# Mutating a nanobody against the ArcR helix-turn-helix domain

The target was the Crp-type helix-turn-helix domain of ArcR, a transcriptional regulator from Staphylococcus aureus: KFAKDRIIKLICHLCQTVGYDQDEFYEIKQFLTIQLMSDMAGISRETAGHIIHELKDEKLVVKDHKNWLVSKHL

The starting binder was a nanobody (VHH): EVQLVESGGGVVQPGGSLRLSCAASGFTSNSNKMYWYRQAAGIERELIASITGDGRAEYVDSVKGRFTISRDNSENTMYLQMNSLRAEDTGLYYCARFGLAPSNGRGIEEYWGQGTLVTVSS

Here is the predicted structure of the unmutated complex.
Amino acid sequence: KFAKDRIIKLICHLCQTVGYDQDEFYEIKQFLTIQLMSDMAGISRETAGHIIHELKDEKLVVKDHKNWLVSKHL
Amino acid sequence: EVQLVESGGGVVQPGGSLRLSCAASGFTSNSNKMYWYRQAAGIERELIASITGDGRAEYVDSVKGRFTISRDNSENTMYLQMNSLRAEDTGLYYCARFGLAPSNGRGIEEYWGQGTLVTVSS
């Protein structure tokens, strides 16, 4: 899916640029909102929200209050 | 079996101290980052402190200077020393850690204890 690929590429870019490597996952300590991610990926907020929900259901990302944990197998 | 067990909660007066423990068992690695959370009635669970495997600690502003997180990797145990306790510190305290599922290695598995209750009242 085109939009899902954009969100995944955005998240991977954030892991590589501002993420902390915690061995089995990355930790992104920046405060990220669905709106900000949608703006950065060039897709609607509603679409970004659905994609993020799907990634959470797969446990590929975890929102830990103000942090994001991202599986290295994303 | 993977398990996190908190202990050390109790009832104290304002200004008092408590030391919480989180014993971890069944994990294949003792070097993963560990976390303390708390949950007051009617509020979402909040992160308050974390400590890396090599001992680097981080705190939220509301507990800095009053709480100290530490760990003993030889006993696979994490501690939270809580000093100068206030009524707003009342809540259920959880330890947590995260890692990839052992069998499949793809998704992030969340491990949580059952919590230990801290009550600060006069």
């Amino acid at each position: 899916k085109f939009a899902k690929d954009r969100i995944i590429k955005l998240i991977c870019h954030l892991c590589q640029t501002v993420g902390y490597d915690q061995d089995e996952f990355y930790e992104i300590k920046q405060f990220l909102t669905i709106q900000l991610m949608s703006d950065m990926a060039g897709i609607s907020r509603e679409t970004a929200g659905h994609i993020i929900h799907e990634l959470k259901d797969e446990k590929l990302v975890v929102k830990d209050h103000k942090n994001w944990l991202v599986s290295k197998h994303l | 079996e993977v398990q996190l067990v908190e202990s050390g909660g109790g009832v104290v007066q304002p200004g008092g101290s408590l030391r919480l423990s989180c014993a971890a068992s069944g994990f294949t690695s003792n070097s993963n980052k560990m976390y303390w959370y708390r949950q007051a009635a009617g509020i979402e669970r909040e992160l308050i402190a974390s400590i890396t495997g090599d001992g680097r600690a981080e705190y939220v502003d509301s507990v800095k200077g009053r709480f100290t997180i530490s760990r003993d990797n030889s006993e696979n145990t994490m501690y939270l020393q809580m000093n100068s306790l206030r009524a707003e510190d009342t809540g259920l305290y959880y330890c947590a850690r995260f890692g990839l599922a052992p069998s499949n290695g793809r998704g992030i598995e969340e491990y949580w204890g059952q919590g230990t209750l801290v009550t600060v009242s006069s």

All structures and outcomes here were predicted rather than measured, and real binding may differ. Numbering is sequential along each chain and follows no antibody scheme.

The site spanned the target's strands and neighbouring loops. A hydrophobic patch of Phe25, Val62, Leu69 and Val70 met the binder's CDR3, and around it lay the target's Glu24, Glu27, Lys29, Lys59, Asp64 and His73. Each round mutated the reference, meaning the best binder so far, and was judged against it.

## Round 1: Gly99Leu/Ile108Asn

In CDR3, Gly99 grazed target Glu24, while Ile108 covered the hydrophobic patch and shared a backbone hydrogen bond with target Lys59. The pair was computed to be unfavorable and was dropped. The binder could no longer be placed reliably. A polar amide may have suited the patch poorly, or leucine may have strained the loop.

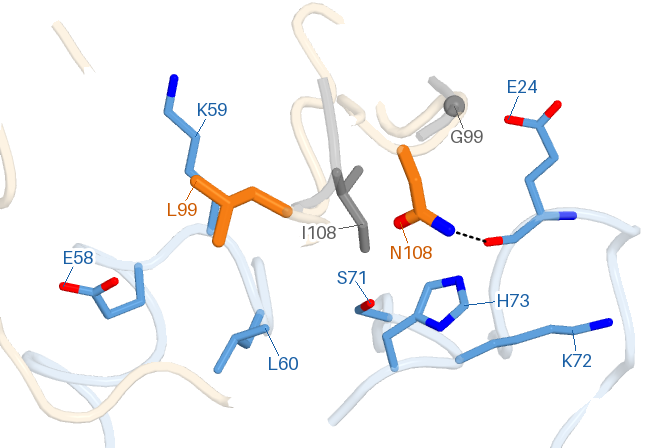
Ile108Asn and Gly99Leu, with old side chains gray, new ones orange and target residues, including Glu24, Lys59 and Ser71, blue. Throughout, dashed lines are the polar contacts of just the one model drawn; only those that persist from model to model count as bonds in the text.

## Round 2: Lys33Tyr/Glu110Tyr

Lys33 in CDR1 formed a salt bridge with target Glu27, close to the like charge of target Lys29; Glu110 in CDR3 brushed target Val62. Computed binding went down, and the reference stood. No dependable pose emerged, so losing the salt bridge was only one possible cause.

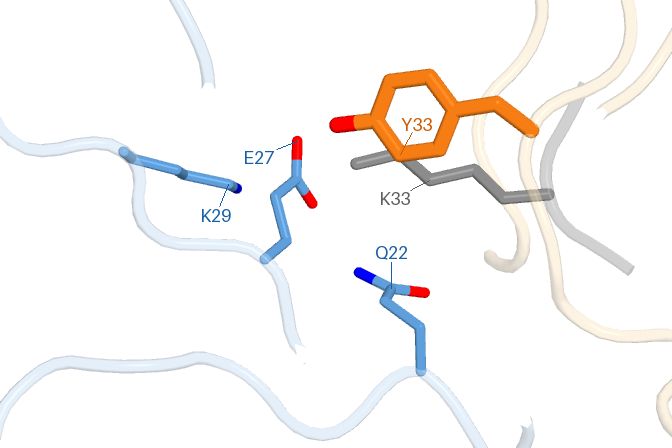
Lys33Tyr with target Gln22, Glu27 and Lys29.

## Round 3: Tyr35Trp/Leu100Val

Tyr35 in CDR1 lightly touched target Phe25 and Glu27. Leu100 in CDR3 lay against target Glu24 and His73, with a backbone hydrogen bond to the former. Computed binding hardly moved, and the pair was not kept. Trp35 remained marginal, and Val100 retained only the packing against Glu24. New CDR1 hydrogen bonds to target Asp23 and Glu24 may have offset the losses.

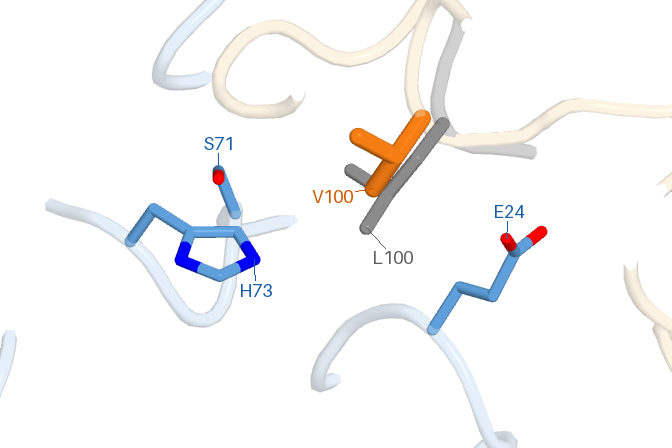
Leu100Val with target Glu24, Ser71 and His73.

## Round 4: Gly99Asn/Ile108Leu

Gly99 sat at the edge of target Glu24, and Ile108 on the hydrophobic patch. By the model, the variant was about as likely to bind as the reference, which stayed. Leu108 reproduced the isoleucine's contacts and Asn99 added none, suggesting that another aliphatic side chain of equal size could serve the patch.

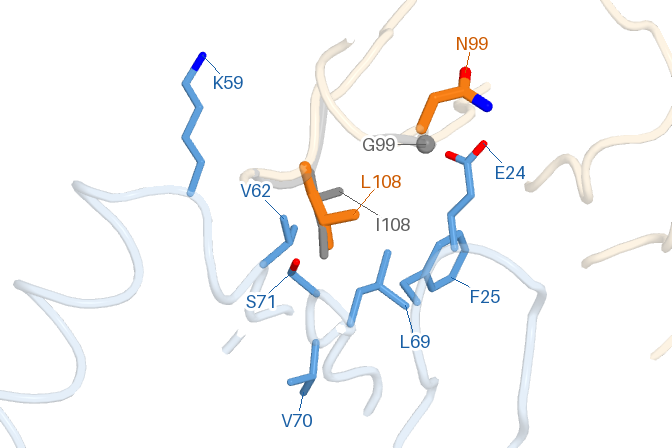
Ile108Leu and Gly99Asn with target Glu24, Phe25, Val62 and Leu69.

## Round 5: Tyr35Ser/Gly99Leu

Both residues had only glancing contacts, Tyr35 with target Phe25 and Glu27, and Gly99 with target Glu24. The model made this variant less likely to bind, and it was discarded. It had no trustworthy pose. Gly99Leu was shared with round 1, which cast suspicion on it, though removing the aromatic ring could also have mattered.

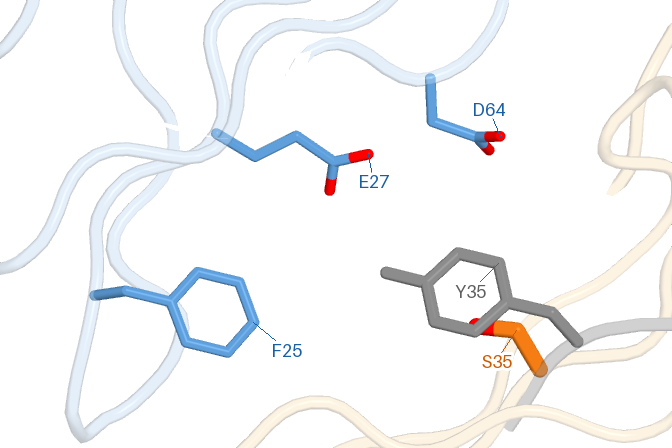
Tyr35Ser with target Phe25, Glu27 and Asp64.

## Round 6: Leu100Asn/Arg106Trp

Leu100 contacted target Glu24 and His73. Arg106, also in CDR3, rested on target Leu60 and His73 and made a backbone hydrogen bond to target Ser71. The mutations were computed to be roughly neutral and were left behind. Asn100 held on to Glu24, and Trp106 kept only His73. Gains elsewhere, including a hydrogen bond from binder Tyr35 to target Glu27, perhaps compensated.

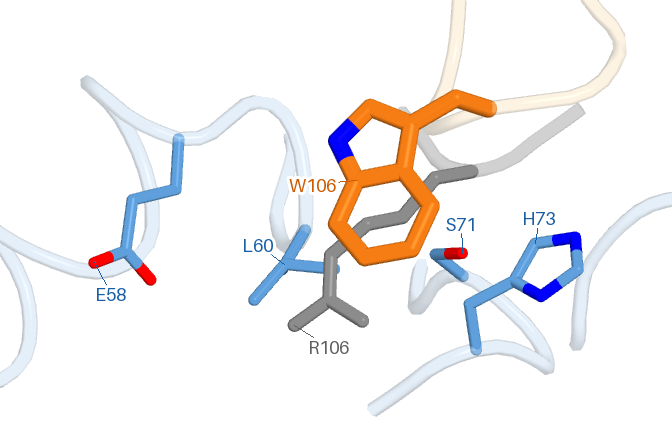
Arg106Trp with target Glu58, Leu60, Ser71 and His73.

## Round 7: Thr52Pro/Arg106Glu

Thr52 in CDR2 had no consistent partner, whereas Arg106 engaged target Leu60, Ser71 and His73. Computed binding went up, and this became the reference. Pro52 made no lasting contact either, and Glu106 kept Ser71 and His73 but lost Leu60. Elsewhere, binder Thr28 and Ser29 gained hydrogen bonds to target Glu24 and Asp23, while binder Tyr37 left target Asp64. The benefit may therefore have been indirect, and neither mutation could be credited alone.

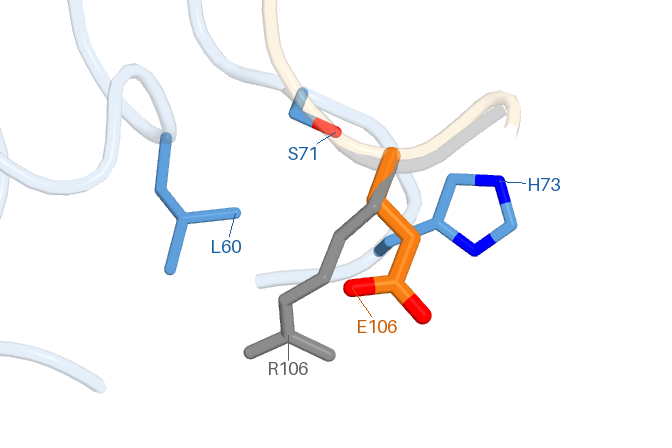
Arg106Glu with target Leu60, Ser71 and His73.

## Round 8: Phe98Trp

Phe98 in CDR3 nestled against target Phe25, Val62, Asp64 and Leu69. Tryptophan was computed to be favorable and was carried forward. It preserved that packing and added a hydrogen bond to Asp64. The indole probably suited this spot because it offers a broad nonpolar face to the patch and an NH to the carboxylate at its rim.

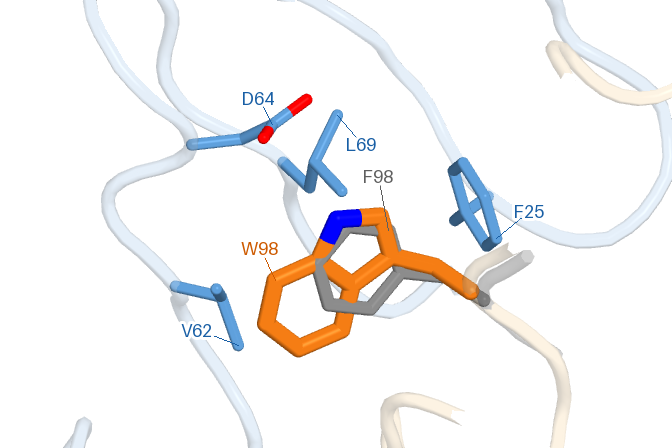
Phe98Trp with target Phe25, Val62, Asp64 and Leu69.

## Round 9: Ser31Thr/Gly107Ala

Ser31 in CDR1 skimmed target Gln22 and Asp23, and Gly107 in CDR3 just reached target Lys59. The variant was more likely to bind, by the model, and replaced the reference. Thr31 had no persistent contact, while Ala107 settled against Lys59. The added methyl may have improved packing or steadied the loop, but its effect was not separated from that of Thr31.

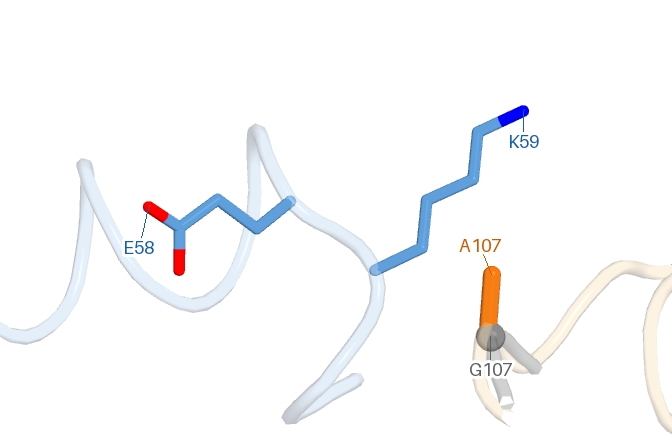
Gly107Ala with target Glu58 and Lys59.

## Round 10: Gly105Ile/Ile108Val

Gly105 in CDR3 made a backbone hydrogen bond to target His73, and Ile108 spanned the hydrophobic patch. Computed binding went down sharply, so neither mutation was kept. Ile105 lost the hydrogen bond, and Val108 no longer reached target Val62, Leu69 or Val70. Valine was plausibly too short, although a bulky replacement for glycine could also have distorted the loop.

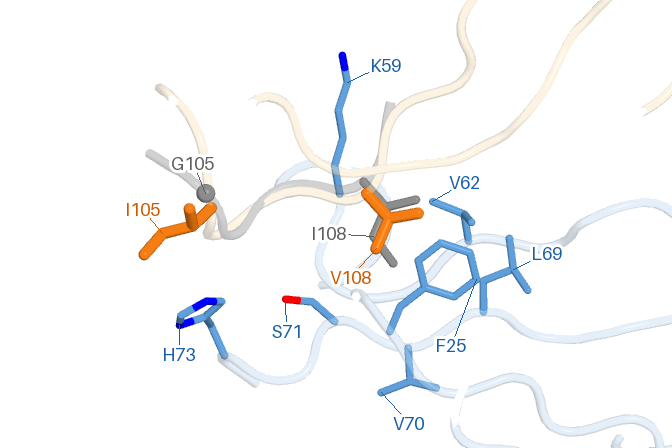
Ile108Val and Gly105Ile with target Phe25, Val62, Leu69, Val70 and His73.

## Round 11: Lys33Ser/Trp98Ile

Lys33 by now only grazed target Glu27 and Asn67, while Trp98 joined the patch to target Asp64. This pair was computed to be strongly unfavorable and was rejected. The binder adopted a different pose, with Ser33 and Ile98 faintly touching target Asp39 and Met40, respectively. Losing the indole likely removed an anchor, though losing the lysine may have contributed.

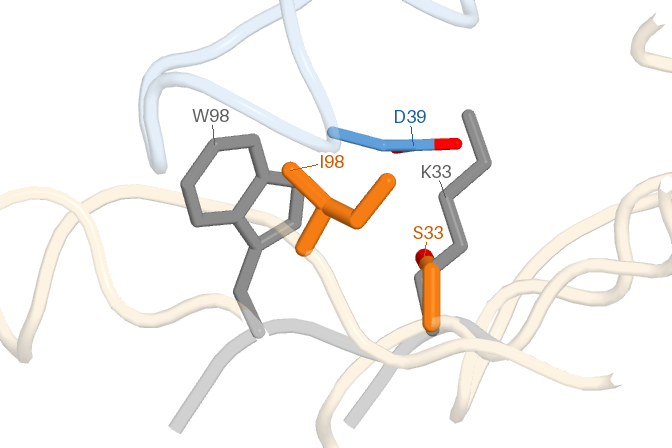
Trp98Ile and Lys33Ser with target Asp39, the old binder superposed on the new pose.

## Round 12: Asn32Gly

Asn32 in CDR1 hydrogen-bonded to target Glu24. Computed binding was essentially unchanged, and the reference kept its asparagine. Gly32 had no stable contact, so that bond appeared dispensable, perhaps because other binder residues also held Glu24.

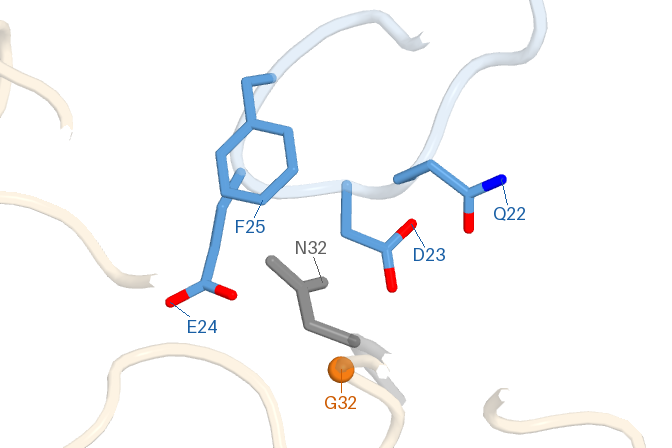
Asn32Gly with target Gln22, Asp23, Glu24 and Phe25.

## Round 13: Ser29Arg

Ser29 in CDR1 fitted against target Asp23 and Glu24, hydrogen-bonding to Asp23. Arginine left the design less likely to bind, by the model, and was not adopted. Arg29 still touched both acids but lost the hydrogen bond and formed no salt bridge, and binder Thr28 came away from Glu24. Despite its complementary charge, the long side chain probably fitted this loop poorly.

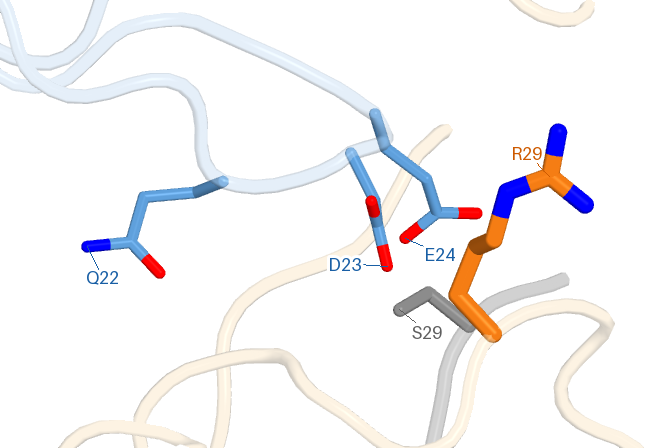
Ser29Arg with target Gln22, Asp23 and Glu24.

## Round 14: Gly99Ile/Glu106Gln

Gly99 brushed target Glu24 and Phe25, and Glu106 contacted target Ser71 and His73. The combination was computed to be unfavorable, leaving the reference in place. Both new residues kept the old contacts, yet binder Thr28 and Ser29 lost their hold on Glu24. Bulk at position 99 may have displaced CDR1, although the charge change at 106 could not be excluded.

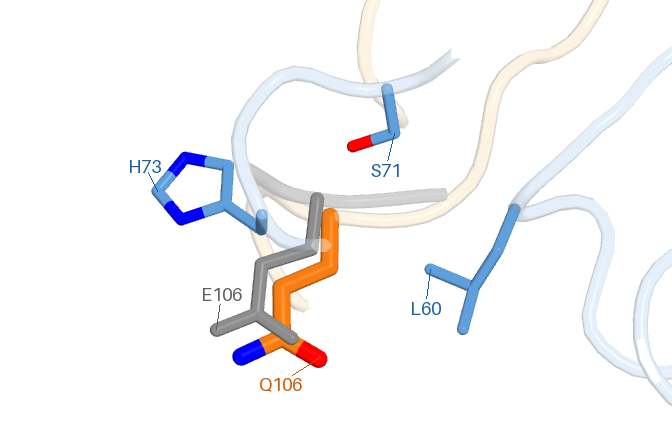
Glu106Gln with target Leu60, Ser71 and His73.

## Round 15: Arg97Asn

Arg97, at the base of CDR3, formed a salt bridge with target Glu24. With this single mutation computed binding went down steeply, and the arginine stayed. Asn97 found no steady partner, and binder Thr28 also lost Glu24. A restored salt bridge between binder Lys33 and target Glu27 did not make up for it, suggesting that a long, positive side chain mattered specifically here.

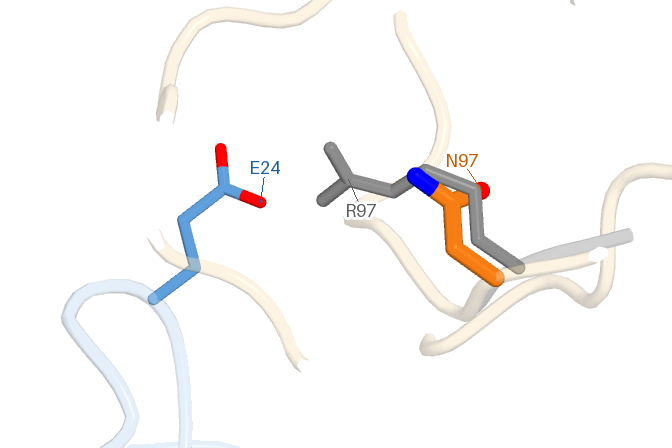
Arg97Asn with target Glu24.

## Round 16: Ser29Thr/Tyr35His

Ser29 hydrogen-bonded to target Asp23, and Tyr35 now both leaned on and hydrogen-bonded to target Asp64. By the model, the variant was far less likely to bind, and it was set aside. Thr29 kept its packing but lost its bond, His35 did the reverse, and binder Thr28 left target Glu24. Either the extra methyl or the smaller ring could have been responsible.

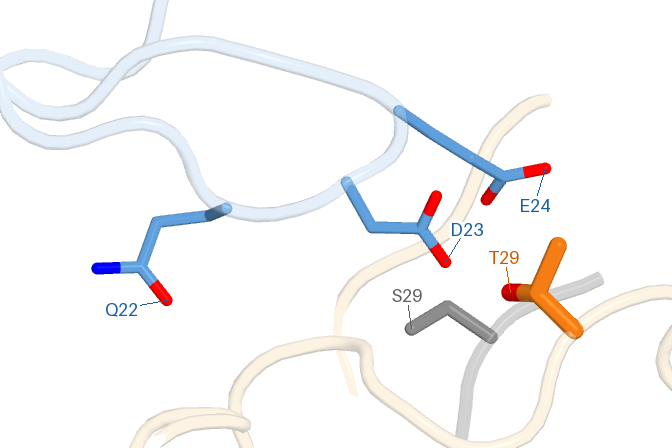
Ser29Thr with target Gln22, Asp23 and Glu24.

## Round 17: Lys33Arg/Glu106Arg

Lys33 had only faint contact with target Glu27 and Asn67, while Glu106 met target Ser71 and His73. Computed binding went up, and both mutations entered the reference, returning position 106 to its original residue. Arg33 formed a salt bridge with Glu27 and a backbone hydrogen bond to target Gln22, despite lying near target Lys29. Arg106 regained target Leu60 and hydrogen-bonded to the backbone of His73, and binder Asp54 bonded to target Tyr20. Arginine's reach at either position may have outweighed the contacts lost by binder Thr28 and Ala107.

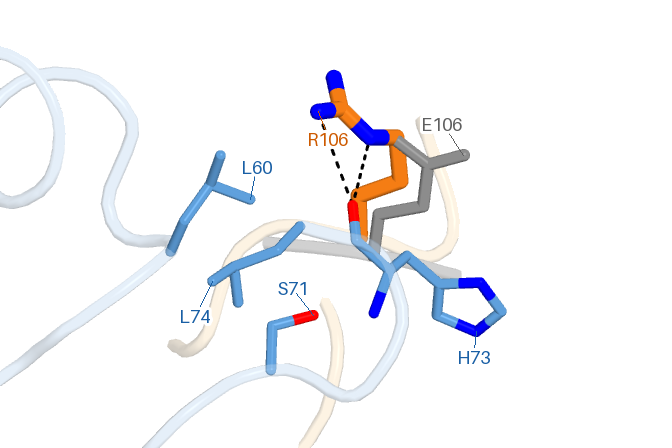
Glu106Arg with target Leu60, Ser71, His73 and Leu74.

## Round 18: Gly99Leu/Ile108Val

Gly99 lay at the fringe of target Glu24 and Phe25, and Ile108 still covered the patch. The pair was computed to be highly unfavorable and was dropped. As with the earlier Leu99 variants, no reliable pose was found. Crowding at 99 and reduced reach at 108 were both plausible causes.

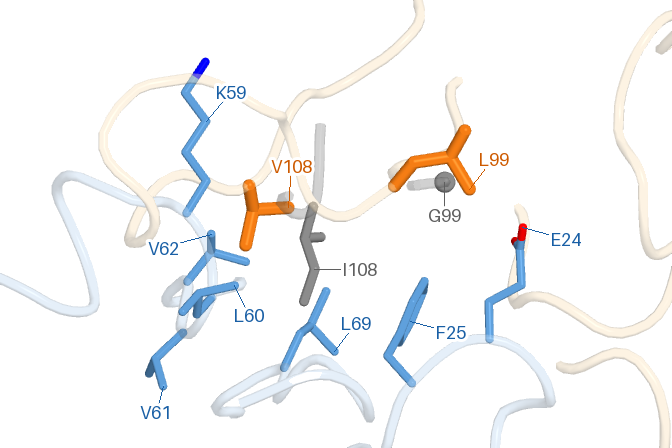
Ile108Val and Gly99Leu with target Glu24, Phe25, Val62 and Leu69, the variant superposed on the earlier design's pose.

## Round 19: Ser29Asn

Ser29 sat against target Asp23 and Glu24, with its hydrogen bond to Asp23. Computed binding went down, and serine was retained. Asn29 kept those interactions and even added a bond to the backbone of target Gln22, so the contacts did not explain the result. Every replacement tried here was larger than serine, which hinted at a size limit.

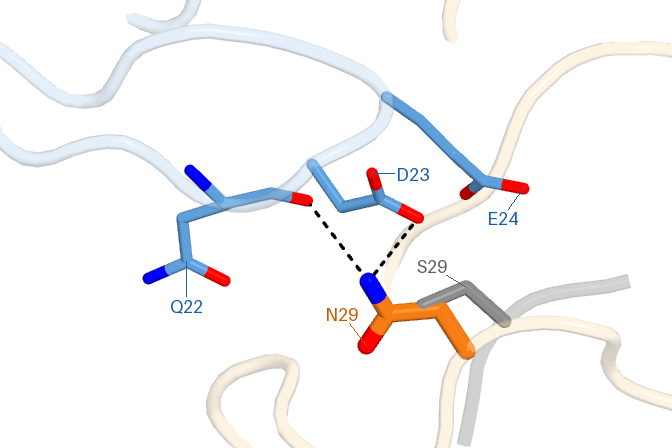
Ser29Asn with target Gln22, Asp23 and Glu24.

## The final design: Ser31Thr/Lys33Arg/Thr52Pro/Phe98Trp/Gly107Ala

The best design overall came from round 17: EVQLVESGGGVVQPGGSLRLSCAASGFTSNTNRMYWYRQAAGIERELIASIPGDGRAEYVDSVKGRFTISRDNSENTMYLQMNSLRAEDTGLYYCARWGLAPSNGRAIEEYWGQGTLVTVSS

By the model, it was far more likely to bind than the starting nanobody, although its interface was predicted with only moderate confidence. Beyond CDR1 and CDR3, binder Pro52 now rested on target Tyr20, binder Glu58 paired with target Lys29, and the framework's Tyr37 and Leu47 met target His65.

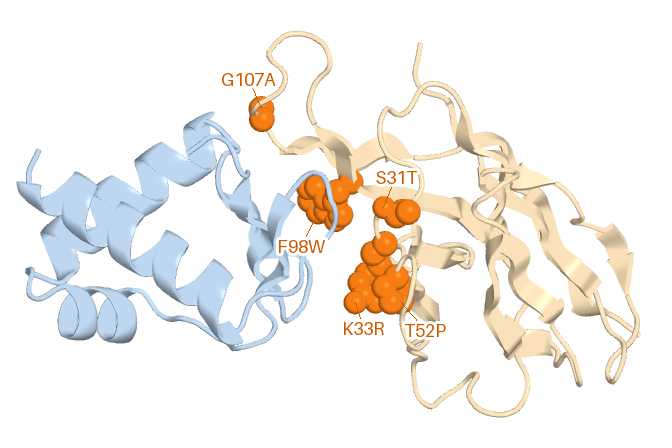
The whole final complex, with the target pale blue, the binder pale orange and side chains that differ from the start as orange spheres.

## What this target wants from a binder

The predictions favor large hydrophobic side chains on the target's Phe25, Val62 and Leu69. At binder position 98 that means tryptophan, which also hydrogen-bonds to target Asp64. At 108 it means isoleucine, with leucine apparently tolerated.

Along the target's acidic edge, they favor binder Arg97 opposite Glu24 and a small serine at binder position 29 against Asp23, both supported by single mutations. Arginines at binder positions 33 and 106, along with Pro52, Thr31 and Ala107, were favored only in pairs. Position 106 accepted quite different side chains, and positions 32 and 100 also looked forgiving.

The predictions argue against giving up binder Arg97 or enlarging Ser29, even for a complementary charge or an extra hydrogen bond. With less certainty, since these mutations came in pairs, they also disfavor smaller or polar residues at binder positions 98 and 108, smaller ones at 35, and bulky aliphatic replacements for Gly99 and Gly105.